The target is profilin from Saccharomyces cerevisiae.

Target sequence: MSWQAYTDNLIGTGKVDKAVIYSRAGDAVWATSGGLSLQPNEIGEIVQGFDNPAGLQSNGLHIQGQKFMLLRADDRSIYGRHDAEGVVCVRTKQTVIIAHYPPTVQAGEATKIVEQLADYLIGVQY

Starting binder sequence: GLSPEIREYLEELVRSQNYSEQFAKAIFEYAETPKGREFFLEEYRRYREEGEEAIKEEADEFYDLVYDFIKANQ

Predicted starting complex, target first:
């Protein structure tokens, strides 16, 4: 399955409206759906946050210029929230998956489908 | 306040799920409200039945409820 098929499938669940897959270091976009793209400083904050969340704790994270409050961050998962919408960032062996959910979606619905994709990719060594 | 069992459950939830400092504080504060107590009592009941797997799979509305509490208290 192509990388574009993965981001398209995330959108197809109806639980996220934008999705992008970066290389693990955040230096290349492997696929994007729904027009999601991050500025270099935005993806850099997220990538660094998986190893050291201190910056995200202090400043939140930023997606296309919009600040999101940090909800959680560990070596695999970073969740952010702004009003009724949010972002889910999950790191695999070779990628970072980033998805946005709109106000009509419960946060837990969005986190589950992104985490499930990450589980699959890790299981096939990505 | 919360019963010792529910308080212990919330401590384990916060310890294991790596919530931000602000979000973790809000979990405990929300749990002391009538609505939060009712919500976490039900989550604790699920935890007793399913064990540690319930900690890894928060209810779909969990993040929404706690965030709404934060927003209402700003």

All structures and binding effects described here are computed, not measured.

## Candidate 1: D60Y and Y67Q

Binder D60, in a loop, rests against target Q106. Binder Y67, in helix 5, contacts target M69, R81 and D83 and hydrogen-bonds to the D83 backbone. Together, D60Y and Y67Q are computed to be strongly unfavorable, and the starting design remains the baseline. The binder cannot be placed reliably on the target, and the pairing obscures each substitution's share.

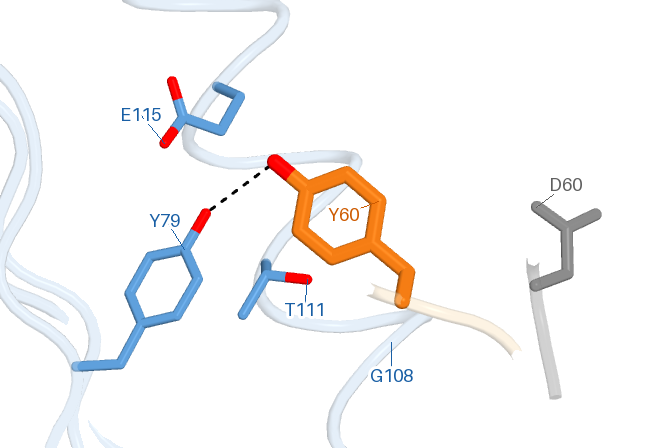
D60Y near target Y79, G108, T111 and E115, with the old binder overlaid on the new pose (old side chain gray, new orange, target residues blue). These views use one predicted model apiece and draw its polar contacts as dashes; the text counts only contacts that most of the models share.

## Candidate 2: S20T

S20T adds a methyl group to a loop serine that lies against target L70 and L71 and hydrogen-bonds to their backbone. Predicted affinity increases, and T20 enters the baseline. Threonine preserves these interactions, while binder Y19 gains contact with target R72, among other small changes. Its branched side chain may steady the loop in an extended shape along the target strand.

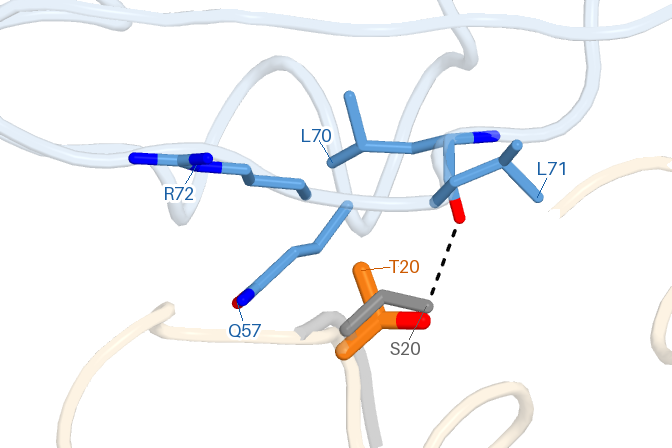
S20T beside target Q57, L70, L71 and R72.

## Candidate 3: Y63F

Y63F removes the hydroxyl from a helix 5 tyrosine that touches target L71, Y79 and A107. The candidate comes out behind in the prediction and is dropped. Phenylalanine retains Y79 and A107 but loses L71, suggesting that the hydroxyl helps fill the site or position the ring.

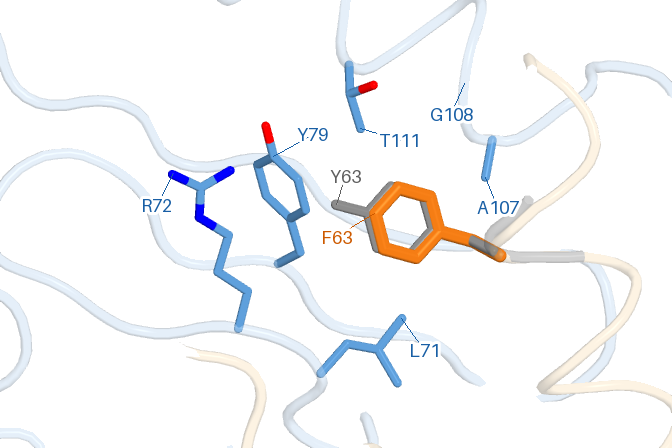
Y63F among target L71, Y79, A107 and T111.

## Candidate 4: D60N

In the baseline, binder D60 contacts target Q106, G108 and E109, with a backbone hydrogen bond to G108 and a salt bridge to K112. D60N leaves predicted affinity essentially unchanged and is not retained. Asparagine hydrogen-bonds to K112, which also gains a salt bridge from binder E57. Relief of repulsion from target E109 may offset the loss of the original bridge.

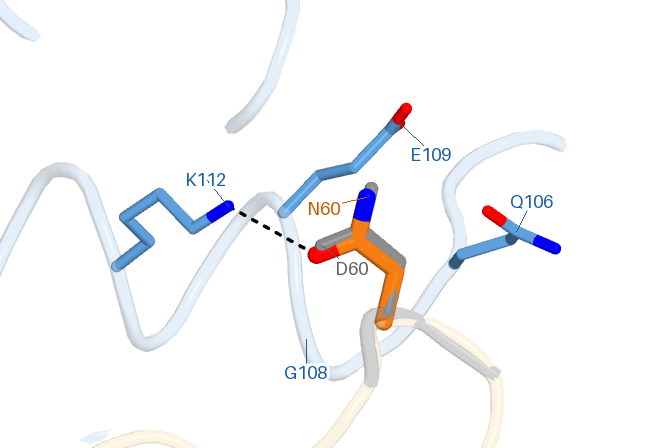
D60N with target Q106, G108, E109 and K112.

## Candidate 5: Y67Q

Y67Q, now alone, removes the helix 5 ring that lies across target M69, R81 and D83. Predicted affinity decreases sharply, and the baseline stands. Glutamine still touches M69 and hydrogen-bonds to R81 and the D83 backbone, but the binder shifts, and its Q17 and N18 lose backbone hydrogen bonds to target R72 and A73. The broad ring probably seats the binder in a way that polar contacts cannot.

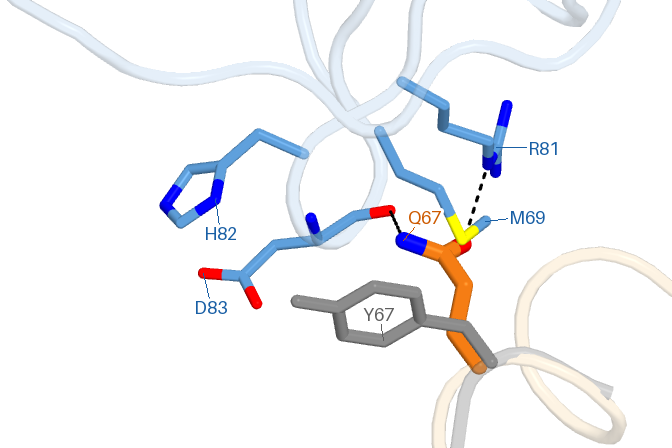
Y67Q near target M69, R81, H82 and D83, with the old binder overlaid on the new pose.

## Candidate 6: E57Q and D60P

E57Q and D60P remove acidic side chains from the same loop. Binder E57 touches target K112, while D60 forms a salt bridge to K112 and sits close to the like-charged target E109. The pair comes out far ahead in the prediction and joins the baseline. Binder Q57 still touches K112, and P60 keeps the contact with target Q106 and the backbone bond to G108. Since neutralizing position 60 alone has little effect, proline may help by stiffening the loop, although neither substitution is isolated here.

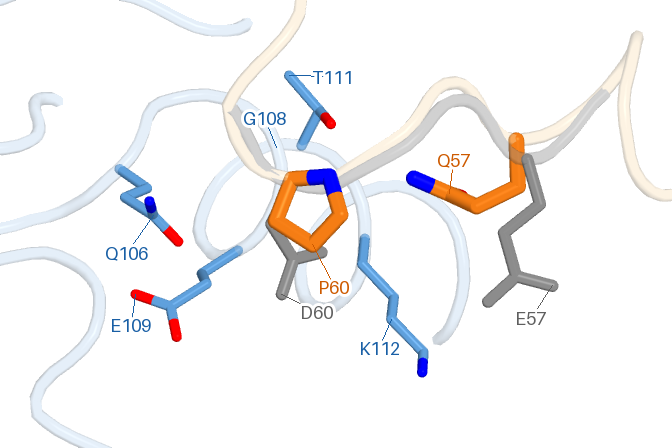
D60P and E57Q beside target Q106, G108, E109 and K112.

## Candidate 7: Q57Y

Q57Y places an aromatic ring where the loop glutamine meets target K112. Predicted affinity increases slightly, and Y57 is carried forward. Tyrosine also reaches target Q116, and binder K56 gains a salt bridge to target D119. Either may contribute to the small gain.

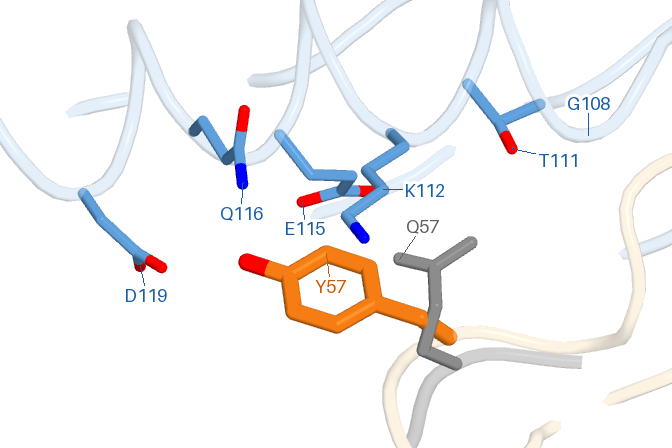
Q57Y facing target K112, E115, Q116 and D119.

## Candidate 8: E61N

E61N shortens and neutralizes a residue at the start of helix 5 that only grazes target Q106. It is computed to be unfavorable, so E61 stays. Asparagine is equally peripheral, but binder Y19 and E58 lose contact with target R72, and binder Y57 with target Q116. The effect appears indirect, perhaps acting through the geometry of the helix and preceding loop.

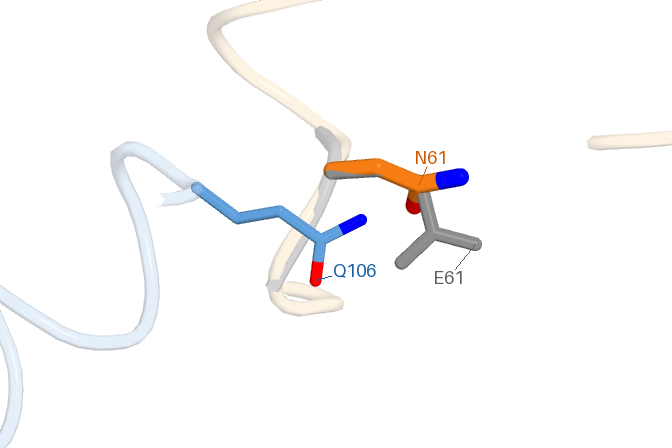
E61N near target Q106.

## Candidate 9: N18Y

N18Y replaces a loop asparagine that hydrogen-bonds to target D74 and pairs its backbone with target A73. The prediction is about level, and the baseline is kept. Tyrosine loses the hydrogen bond to D74 but still leans on that residue and preserves the backbone pairing, which may matter more here.

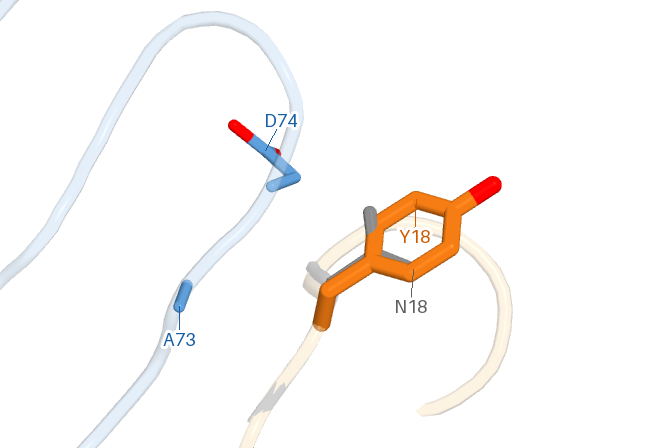
N18Y beside target A73 and D74.

## Candidate 10: E61D

E61D keeps the charge but shortens the helix 5 side chain that brushes target Q106. Predicted affinity decreases, and the substitution is set aside. Direct contact remains marginal, while binder Y57 and E58 again lose target Q116 and R72, respectively. Charge alone is evidently insufficient; aspartate and asparagine both favor helices less than glutamate, which may explain their shared result.

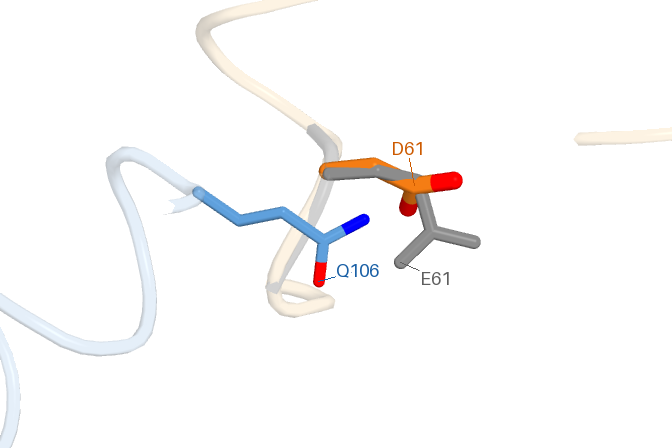
E61D near target Q106.

## Candidate 11: L65P

L65P alters a helix 5 leucine with no persistent target contact. The candidate comes out far behind in the prediction and is discarded. No dependable binding arrangement emerges. Proline lacks the backbone amide hydrogen that a helix needs, so it probably distorts the segment carrying binder Y63, D64 and Y67.

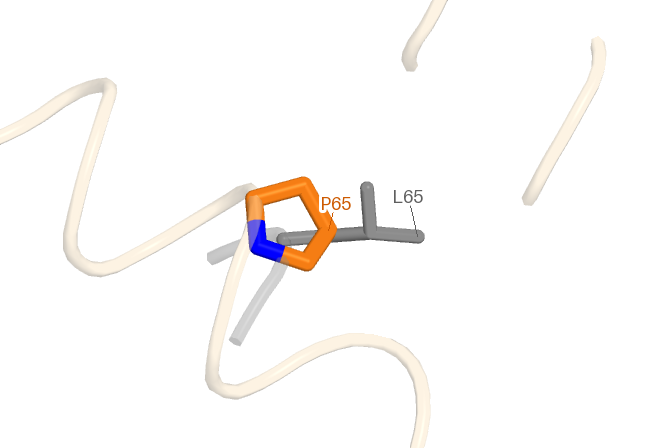
L65P, with no target residue near enough to be shown.

## Candidate 12: A24V and Y57N

A24V changes a helix 2 residue without lasting target contact, and Y57N removes the loop ring lying against target K112 and Q116. The combination is computed to be unfavorable, and neither is adopted. Neither new residue engages the target steadily, and the bridge from binder K56 to target D119 disappears. The cost could reflect these losses, valine's poorer fit in a helix, or both.

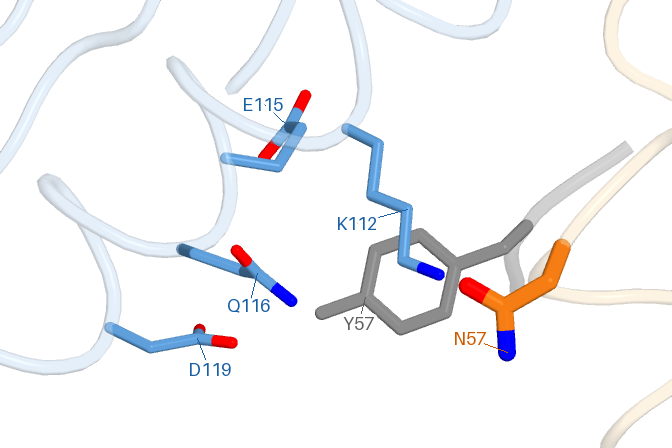
Y57N opposite target K112, E115, Q116 and D119.

## Candidate 13: E58P

E58P replaces a loop glutamate that forms a salt bridge with target R72. It is computed to be favorable and becomes part of the baseline. Proline has no stable target contact itself. Binder P60 gains target E109 and binder Q22 gains target M69, while other contacts lapse, including that of binder Y57 with target Q116. These exchanges do not clearly explain the gain; a more rigid loop is one possibility.

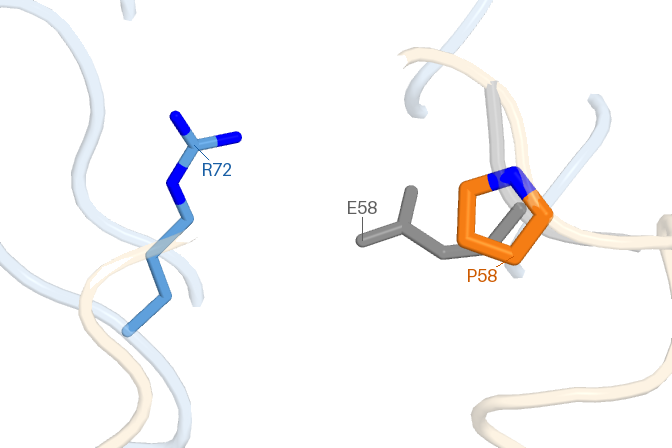
E58P near target R72.

## Candidate 14: Q17E and Y57W

Q17E adds charge to a helix 1 residue that touches target R72 and bonds to it through the backbone. Y57W enlarges the loop ring next to target K112. Predicted affinity decreases, leaving the baseline in place. Binder E17 gains a salt bridge to R72, and the tryptophan spreads over target K112, E115 and Q116. The added contacts do not account for the decline, which cannot be assigned to either substitution.

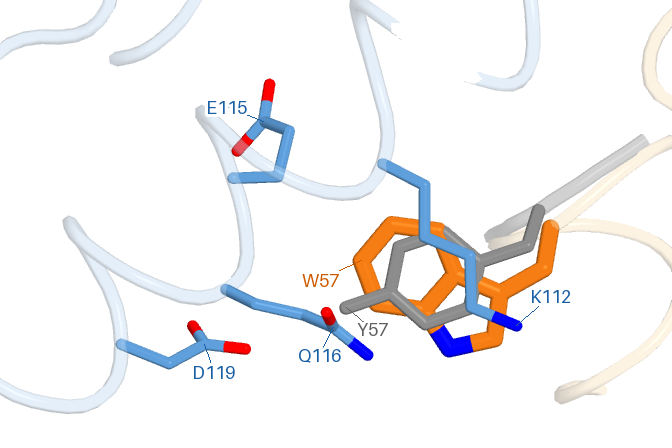
Y57W against target K112, E115, Q116 and D119.

## Candidate 15: Y57N

Y57N is made alone, in a baseline where the loop tyrosine rests only on target K112. The change is computed to be roughly neutral, and Y57 stays. Asparagine scarcely reaches K112, so the ring seems dispensable here. This raises suspicion of A24V in candidate 12, although the intervening E58P prevents a clean comparison.

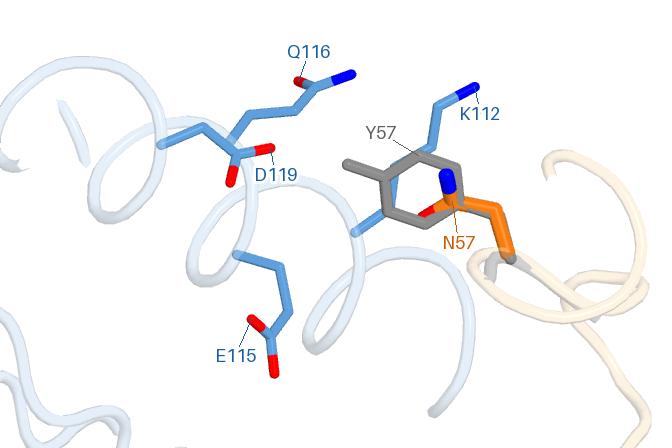
Y57N near target K112, E115, Q116 and D119.

## Candidate 16: P60T and Y63T

P60T replaces the loop proline touching target Q106 and E109, and Y63T removes the helix 5 ring set against target Y79, A107, G108 and T111. The pair comes out behind in the prediction and is not kept. Binder T60 adds a hydrogen bond to Q106, but T63 retains only A107. Lost aromatic packing, a looser loop, or both may be responsible.

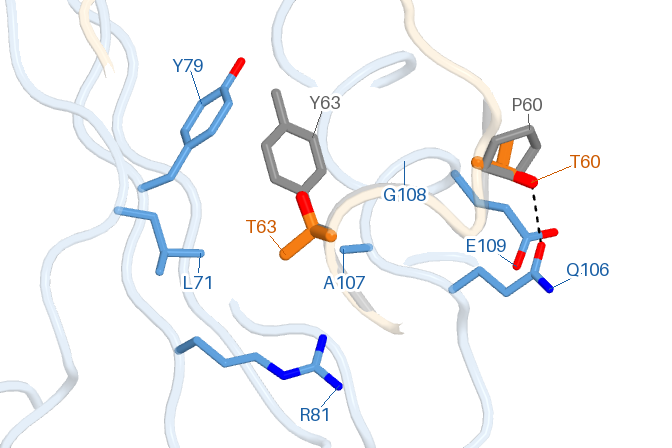
P60T and Y63T among target Y79, Q106, A107, G108 and E109.

## Final design and target preferences

The best design carries S20T, E57Y, E58P and D60P. It comes out far ahead of the start in the prediction, with a confidently modelled interface.

Final binder sequence: GLSPEIREYLEELVRSQNYTEQFAKAIFEYAETPKGREFFLEEYRRYREEGEEAIKYPAPEFYDLVYDFIKANQ

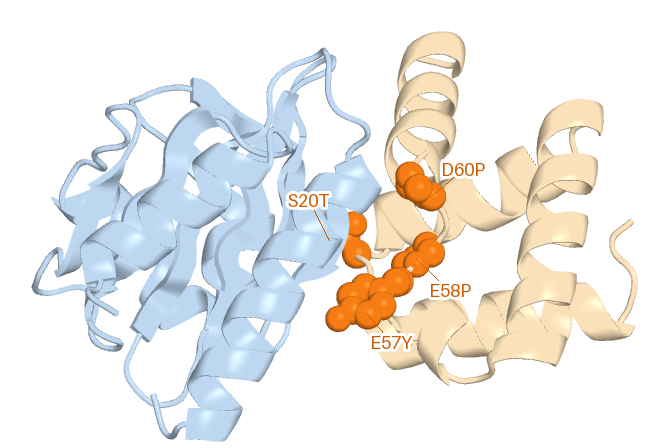
The final complex, with the target pale blue, the binder pale orange and side chains that differ from the start as orange spheres.

Along target L70 to D74, the predictions favor backbone hydrogen bonding from binder residues 17 to 20, with threonine preferred to serine at 20 and either asparagine or tyrosine accepted at 18. On binder helix 5, they favor tyrosine at 67 against target M69, R81 and D83, and tyrosine at 63 against target Y79 and A107. Between them, binder D64, which is never varied, forms a salt bridge with target R81.

In the binder loop facing target Q106 to K112, the predictions favor proline at 58 and probably at 60, where the backbone bonds to target G108. Tyrosine at binder position 57 offers at most a small advantage. The computed results argue against glutamine at 67, phenylalanine at 63, asparagine or aspartate in place of E61, and proline within helix 5. Additional salt bridges or contacts do not by themselves ensure higher predicted affinity.